# Refining a minibinder for a DUF4157 domain

The target is a bacterial DUF4157 domain-containing protein.

Target sequence: MEIVFDFPPIYDEIRSAFPIAGRGVIFAWGNKIYNPNRVYIPLQLIAHERVHGRRQGSDVHGWWRRYIDEKEFRLIEETLAHIVEMKYLLGPNPNRQMRRQIVRSTSKRLANPLYRYGISRVQAQVLLKRELAA

Starting binder: MTEVPSKEEQEELIKKGGPGAIFYAQLMRYLTETKGYSEEEAFEILFNMSNEELLELQEKILKQ

The predicted pose of the binder on its target:
Amino acid sequence: MEIVFDFPPIYDEIRSAFPIAGRGVIFAWGNKIYNPNRVYIPLQLIAHERVHGRRQGSDVHGWWRRYIDEKEFRLIEETLAHIVEMKYLLGPNPNRQMRRQIVRSTSKRLANPLYRYGISRVQAQVLLKRELAA
Amino acid sequence: MTEVPSKEEQEELIKKGGPGAIFYAQLMRYLTETKGYSEEEAFEILFNMSNEELLELQEKILKQ
Repeated sequence: MEIVFDFPPIYDEIRSAFPIAGRGVIFAWGNKIYNPNRVYIPLQLIAHERVHGRRQGSDVHGWWRRYIDEKEFRLIEETLAHIVEMKYLLGPNPNRQMRRQIVRSTSKRLANPLYRYGISRVQAQVLLKRELAA
Repeated sequence: MTEVPSKEEQEELIKKGGPGAIFYAQLMRYLTETKGYSEEEAFEILFNMSNEELLELQEKILKQ
């Protein structure tokens, strides 16, 4: 993916819906990641955003409209992205203790209040474990 | 979208168990430094691989 040090095309709408001002947030836009704050992006978060970009397909604006307006859609999309993020942290052959630690830390990230879908860390852990088993 | 953790938070995560980061860094280094792919190309190659393909690539690298 190409990294673009600028705001995404609909930044004002995103900023109006989510408390992102002054935070190091990055945004998938098709084959690009917008990085307006020039933060260092670790590989698992590049992969996280690549999931969004792939699922946006040719209708990037339509995906973002749903992401902003529909909290159930947002939760599903973020769960899928966090699954890939977690797989990049674990690698292909994790031991049980390591899997537990990464599931716990990723659950905290999925449940971030920034996303405004109102799930607990326990609910996030259930979602992540379920999707990993699938 | 995602919030990128602070440098301190990222370092703490690595200490708690980020063995995948080491695994993927080794594969990325091989693809960019040995095979001559750009970082973007190398990322897309790995992103599209199954776990089986990733393990096969790692095994190939270790035989060198």

Every structure and change in binding described here is computed, not measured.

## Round 1

The template, meaning the best design so far, is initially the starting binder. Its Val4 touches target Ile26, Val39 and Leu45, its Leu13 meets Leu89, and its Phe47 lies against Ala47, Arg50, Val51, Arg54 and Tyr88. Does V4T+L13V+F47A weaken binding?

Prediction: Yes, it is weaker. Thr4 and Val13 keep their partners, but Ala47 only grazes the target. Losing that ring is the likeliest cost.

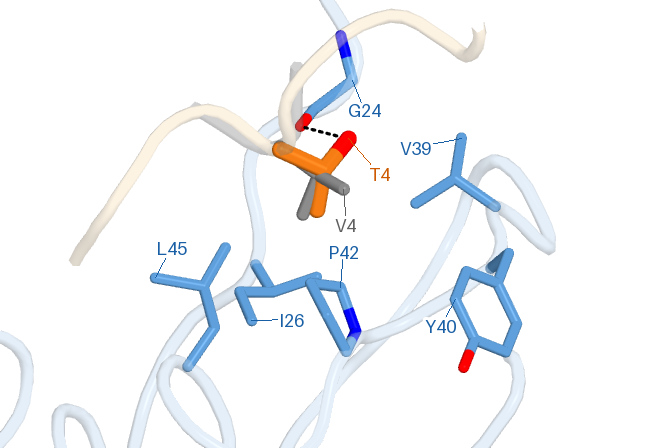
V4T near target Ile26, Val39 and Leu45, with the old side chain gray, the new one orange and target residues blue. Throughout, dashed lines are the polar contacts of just the one model drawn; some don't hold up in repeat predictions, and the text doesn't count them.

## Round 2

Binder Glu40 rests against target Met1. True or false: the E40D variant would outperform the template.

Prediction: False, it would underperform. No reliable pose emerges, so contacts cannot explain why the shorter acid loses here.

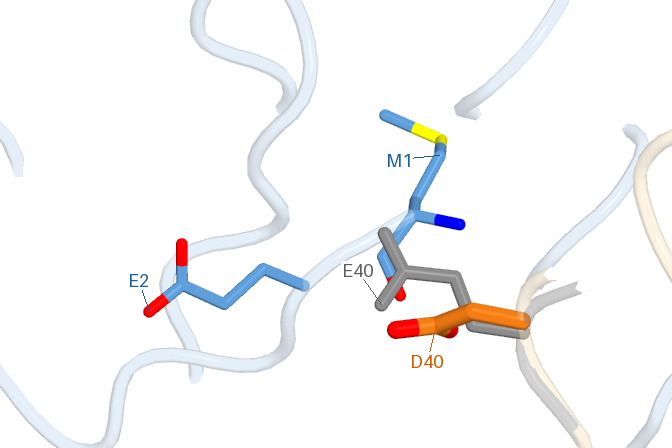
E40D near target Met1 and Glu2, with the variant overlaid on the template's pose.

## Round 3

Binder Tyr24 contacts target Leu43 and Tyr88, Met28 brushes Leu43, and Asn48 hydrogen-bonds to Arg54. Is the binder improved by Y24F+M28R+N48R?

Prediction: It appears not; binding worsens, and the pose is uncertain. The new arginines may be unwelcome beside the target's greasy Leu43 and positive Arg54.

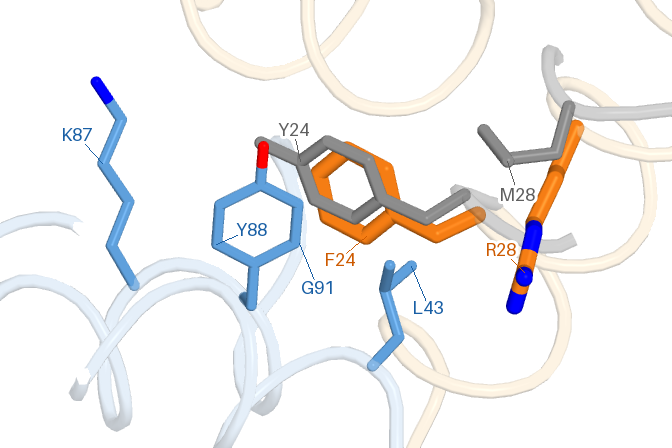
Y24F and M28R near target Leu43 and Tyr88.

## Round 4

Binder Thr2 touches target Ile26, Leu45 and His48 and hydrogen-bonds to Arg109 and Tyr115. Lys7 has no steady partner, Tyr24 meets Leu43 and Tyr88, and Glu40 meets Met1. Explain whether T2I+K7E+Y24M+E40D gains or loses affinity.

Prediction: It gains affinity and becomes the template. Binder Ile2 gives up those two hydrogen bonds but packs against Ile26, Leu45, His48 and Glu49. Glu7 stays free, Met24 meets Tyr88 and Gly91, and Asp40 bonds to the target's Met1 backbone and forms a salt bridge with Arg50. No replacement can claim sole credit. E40D lost on its own, so its effect may depend on its companions.

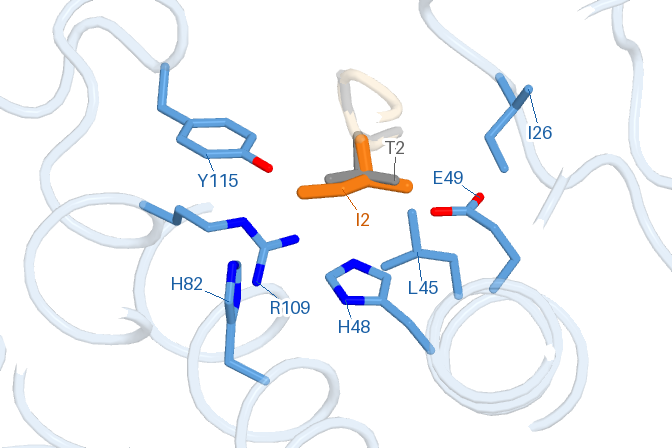
T2I among target Ile26, Leu45, His48 and Glu49.

## Round 5

Binder Met24 touches target Tyr88 and Gly91, Phe43 sits among Leu43, Ile46, Ala47, Arg50 and Tyr88, and Leu55 meets Pro92. Explain what M24V+F43L+L55Y does to binding.

Prediction: It greatly impairs binding, leaving no dependable pose. Leucine may be too small for the space the binder's Phe43 fills, though the other replacements could contribute.

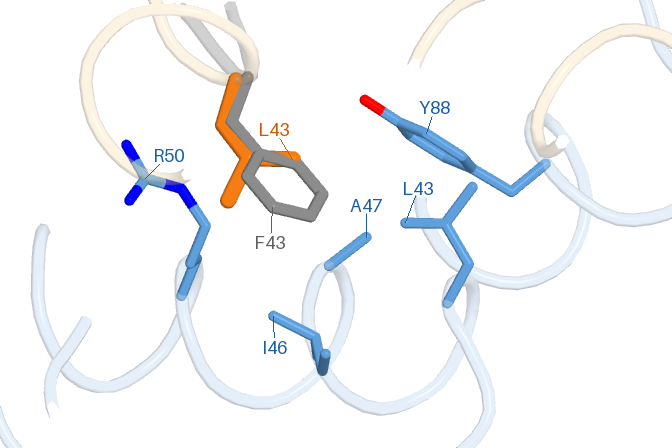
F43L near target Ile46, Arg50 and Tyr88, with the variant overlaid on the template's pose.

## Round 6

Binder Phe23, in the second helix, leans on target Pro92. Does F23Y make the binder weaker?

Prediction: No, binding is about the same, and the template stays. Tyr23 still meets Pro92, although binder Asn51 loses its hold there. The ring probably does the work, with little help from the hydroxyl.

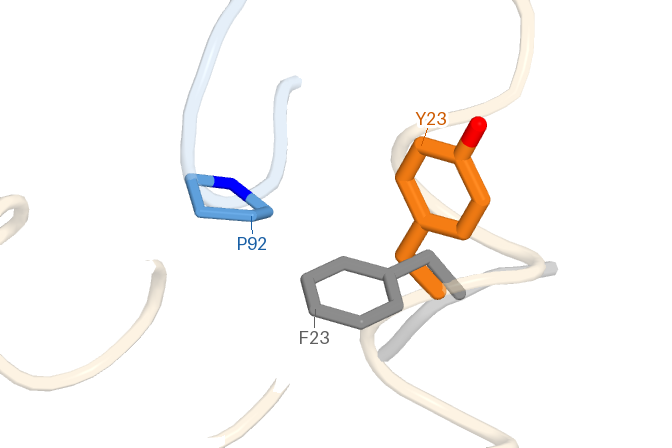
F23Y beside target Pro92.

## Round 7

Binder Ile2 nestles against target Ile26, His48 and Glu49, Ala21 bonds to the Leu89 backbone, Met24 touches Tyr88, and Met28 touches Leu43. True or false: I2E+A21S+M24L+M28L would outperform the template.

Prediction: False, it would fall far short, with no trustworthy pose. Burying an acid near target Glu49 is a plausible culprit.

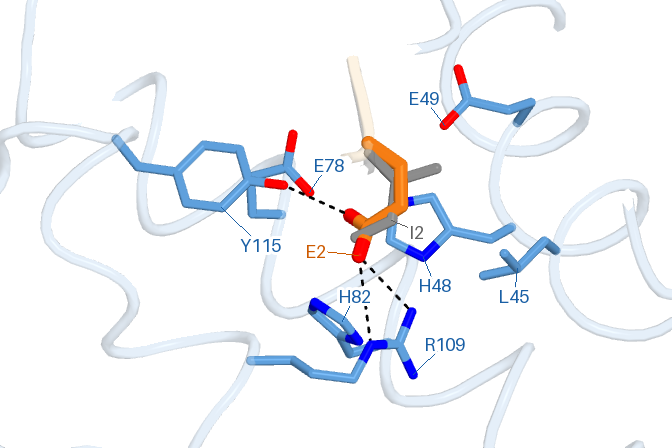
I2E near target His48, Glu49 and Glu78.

## Round 8

Binder Lys16 contacts target Gln101 and Ile102, Met28 meets Leu43, Phe43 fills the patch from Leu43 to Tyr88, and Met49 makes a backbone hydrogen bond to Lys87. Is the binder improved by K16F+M28W+F43Y+M49Y?

Prediction: It appears not; binding worsens sharply. Trp28 keeps Leu43, but Phe16 loses Ile102, Tyr43 loses Tyr88, and Tyr49 merely skims Lys87. The combined bulk may spoil the fit.

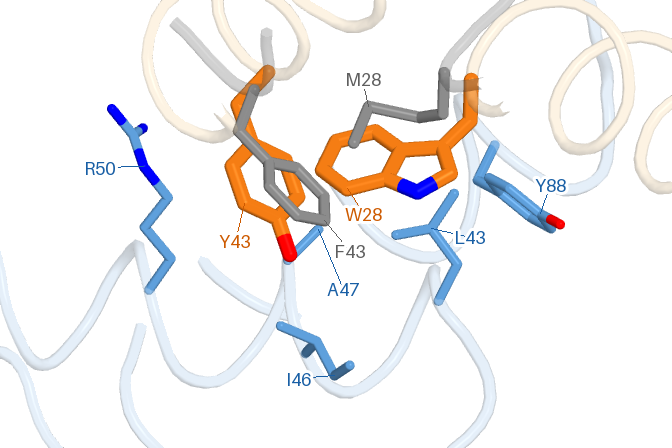
F43Y and M28W near target Leu43, Arg50 and Tyr88.

## Round 9

Binder Leu46, in the third helix, touches target Tyr88 and makes a backbone hydrogen bond to Lys87. Explain whether L46F gains or loses affinity.

Prediction: It loses a great deal. Phe46 still meets Tyr88, but the Lys87 bond disappears, binder Phe43 loses Tyr88, and binder Met28 loses Leu43. The larger ring seems to dislodge its neighbors.

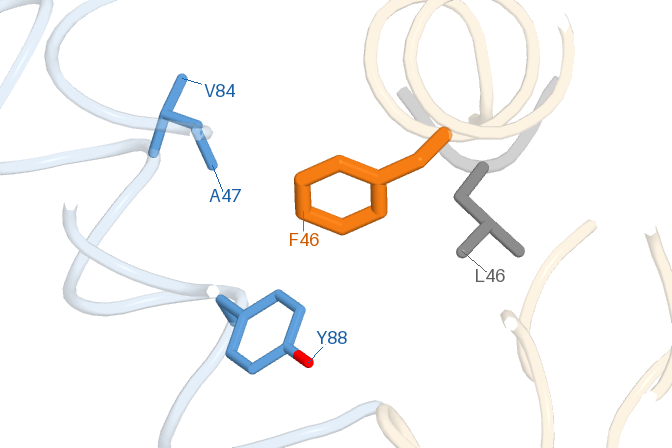
L46F near target Ala47, Val84 and Tyr88.

## Round 10

Binder Glu3 forms a salt bridge with target Arg23, Leu13 touches Leu89, and Glu44 pairs with Arg50 and Arg54. Explain what E3A+L13F+E44F does to binding.

Prediction: It severely impairs binding, and the pose is unresolved. Removing two acids that complement target arginines is a likely reason.

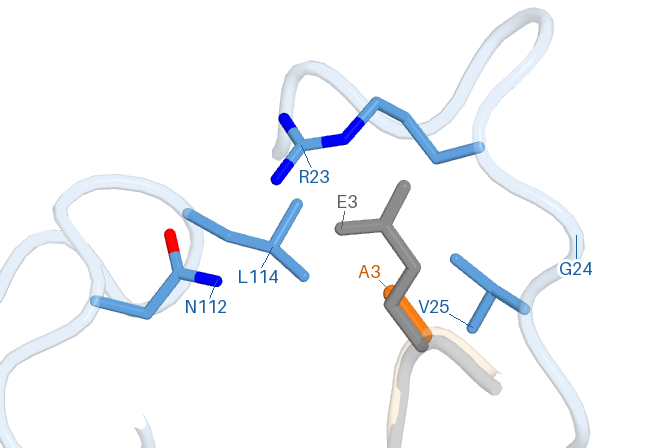
E3A near target Arg23 and Val25.

## Round 11

Binder Gln10 meets target Pro42, Lys16 meets Gln101 and Ile102, and Phe43 lies against Ile46, Arg50, Tyr88 and their neighbors. Does Q10F+K16D+F43L weaken binding?

Prediction: Yes, it is much weaker, without a credible pose. F43L also featured in round 5, which casts suspicion on it without isolating it.

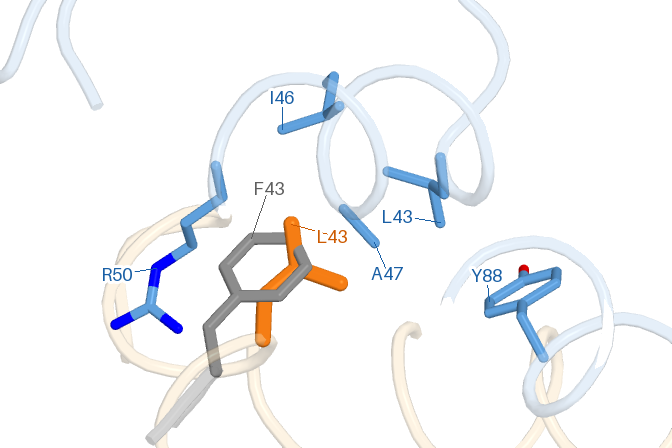
F43L near target Leu43, Ile46, Arg50 and Tyr88.

## Round 12

Binder Asp40 bonds to the backbone of target Met1 and pairs with Arg50. True or false: D40M would outperform the template.

Prediction: False, it would underperform. Met40 simply rests against target Met1. A neutral side chain cannot keep the salt bridge, and the hydrogen bonds go too, which probably explains the loss.

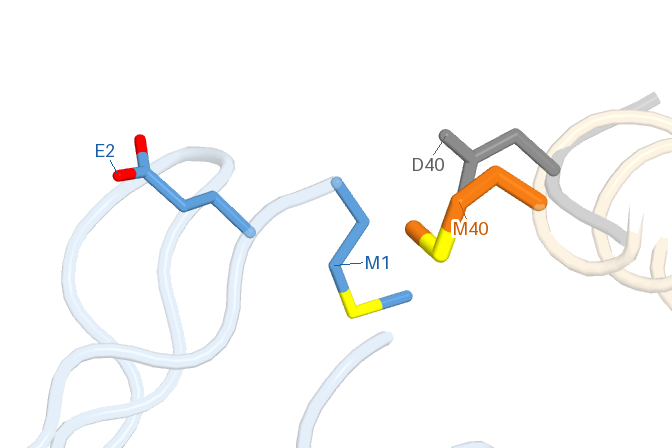
D40M near target Met1 and Glu2, with the template overlaid on the new pose.

## Round 13

Binder Met28, in the second helix, contacts target Leu43. Is the binder improved by M28F?

Prediction: It appears so, and this variant becomes the template. Phe28 has the same partner, so the contacts alone do not explain the gain. A rigid ring of this size may cover the leucine better than flexible methionine does.

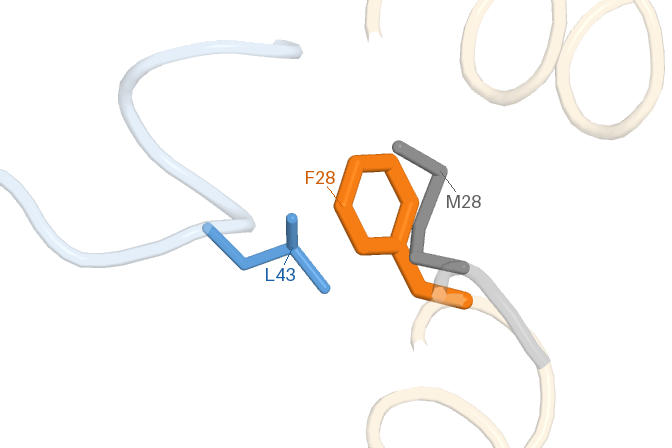
M28F beside target Leu43.

## Round 14

Binder Glu3 pairs with target Arg23, Gly20 skirts the stretch from Tyr88 to Gly91, and Leu54 touches Pro92. Explain whether E3F+G20N+L54F gains or loses affinity.

Prediction: It loses affinity. Phe3 reaches Ile20, Leu114 and Tyr115, Asn20 bonds to the Leu90 backbone, and Phe54 keeps Pro92. These additions apparently cannot repay the loss of the Arg23 salt bridge and of binder Asp40's hydrogen bonds.

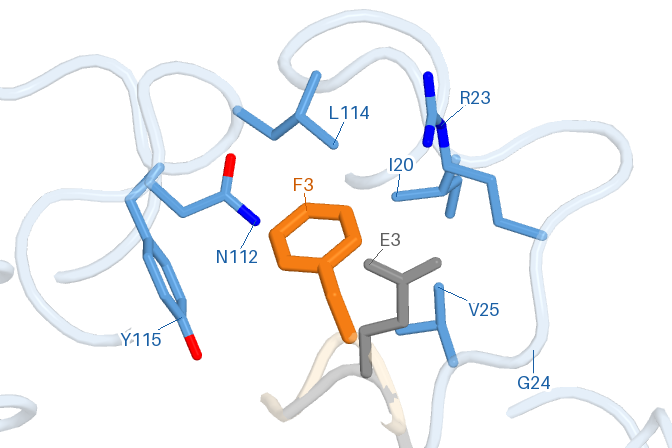
E3F among target Ile20, Arg23, Leu114 and Tyr115.

## Round 15

Binder Pro19 touches target Met98, Phe47 contacts Arg54 and Val84 and makes a backbone hydrogen bond to Lys87, and Gln58 brushes Pro92. Explain what P19Q+F47Y+Q58N does to binding.

Prediction: It enhances binding, giving a new template. Gln19 keeps Met98, Tyr47 keeps only Arg54, and Asn58 has no steady partner. The benefit may be indirect, since binder Leu13 now meets Leu89 and Ile102 and binder Gly20 bonds to the Leu89 backbone. Which replacement is responsible is unclear.

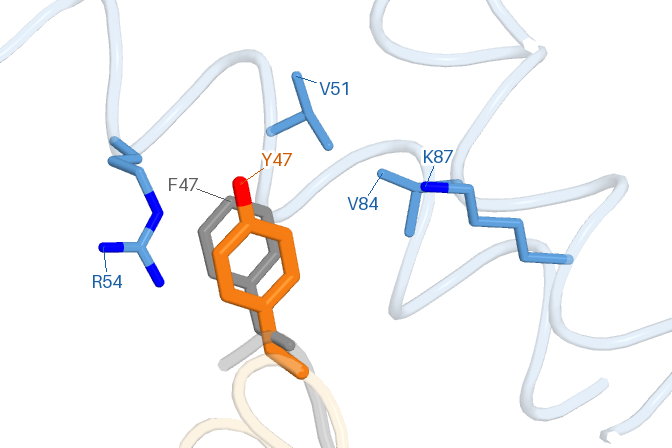
F47Y near target Arg54, Val84 and Lys87.

## Round 16

Binder Gly20 and Ala21 make backbone-to-backbone bonds with target Leu89 and Tyr88, Ala25 grazes Leu43, and Tyr47 lies against Arg54. Does G20L+A21G+A25V+Y47L weaken binding?

Prediction: Yes, it is far weaker. Leu20 meets Met98, Gly21 takes over the Leu89 bond, Val25 touches Leu43, and Leu47 leaves Arg54 for Val84 and Lys87. Bulk at binder position 20 may disturb the close backbone approach, and losing the ring at 47 may add to the cost.

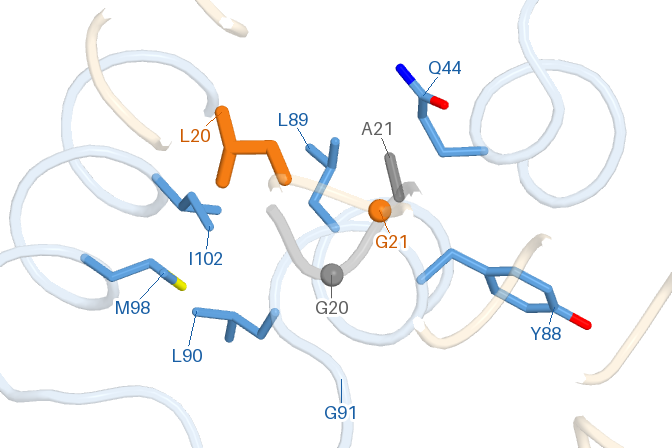
G20L and A21G near target Tyr88, Leu89 and Met98.

## Round 17

Binder Ile2 and Val4 pair their backbones with target Ile26 and Gly24, and both side chains touch Ile26. Phe43 lies against Ile46, Arg50 and Tyr88, and Glu44 pairs with Arg50 and Arg54. True or false: I2M+V4Y+F43H+E44Q would outperform the template.

Prediction: False, it would badly underperform. Met2 loses its backbone bond, Tyr4 leaves Ile26 for Tyr40, His43 keeps the old ring's partners, and Gln44 trades salt bridges for hydrogen bonds. A displaced N-terminal segment and the lost charge are both likely costs.

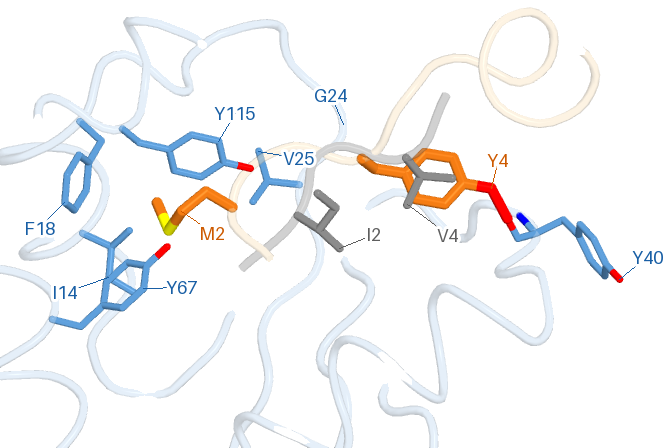
I2M and V4Y near target Gly24, Val25, Tyr40 and Tyr115.

## Round 18

Binder Gly18 lightly touches target Leu89 and Ile102, Ala21 bonds to the Tyr88 backbone, and Asp40 engages Met1 and Arg50. Is the binder improved by G18L+A21F+D40W?

Prediction: It appears not; binding worsens greatly. Leu18 finds no steady partner, and Phe21 bonds to the Leu89 backbone while binder Gly20 lets go. Trp40 touches Met1, Asn31 and Arg50 but forms no salt bridge, a probable cost, as in round 12.

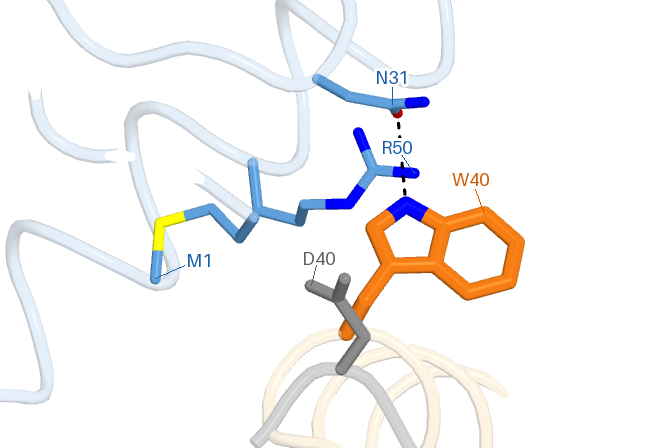
D40W near target Met1, Asn31 and Arg50.

## The resulting binder

The best design is the template from round 15, carrying T2I+K7E+P19Q+Y24M+M28F+E40D+F47Y+Q58N. It has a confidently modelled interface and is predicted to bind far better than the starting binder.

Final sequence: MIEVPSEEEQEELIKKGGQGAIFMAQLFRYLTETKGYSEDEAFEILYNMSNEELLELNEKILKQ

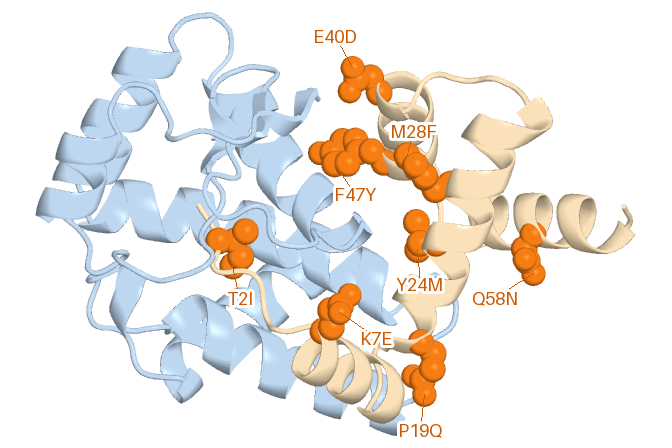
The final complex, with the target pale blue, the binder pale orange and side chains that differ from the start as orange spheres.

## What the target wants

The predictions favor an extended binder N-terminus whose backbone pairs with target Gly24 and Ile26. The binder's Met1, never varied, sits among target Phe18, Phe27, Tyr67 and Tyr115, while compact, branched Ile2 and Val4 flank Ile26.

On the binder's helices, they favor phenylalanine at 28 against target Leu43, phenylalanine at 43 against Ile46, Arg50 and Tyr88, and an aromatic ring at 47 against Arg54. Small residues at 20 and 21 let the backbone approach target Tyr88 and Leu89, and either phenylalanine or tyrosine at 23 suits Pro92. Acids at 3, 40 and 44 complement target Arg23, Arg50 and Arg54.

The predictions disfavor phenylalanine at binder position 46 and trading Asp40 for a hydrophobic residue. Less certainly, because these replacements came in groups, they argue against charge at 2, bulk at 4, 20 or 21, smaller side chains at 43 or 47, and removing the acids at 3 and 44.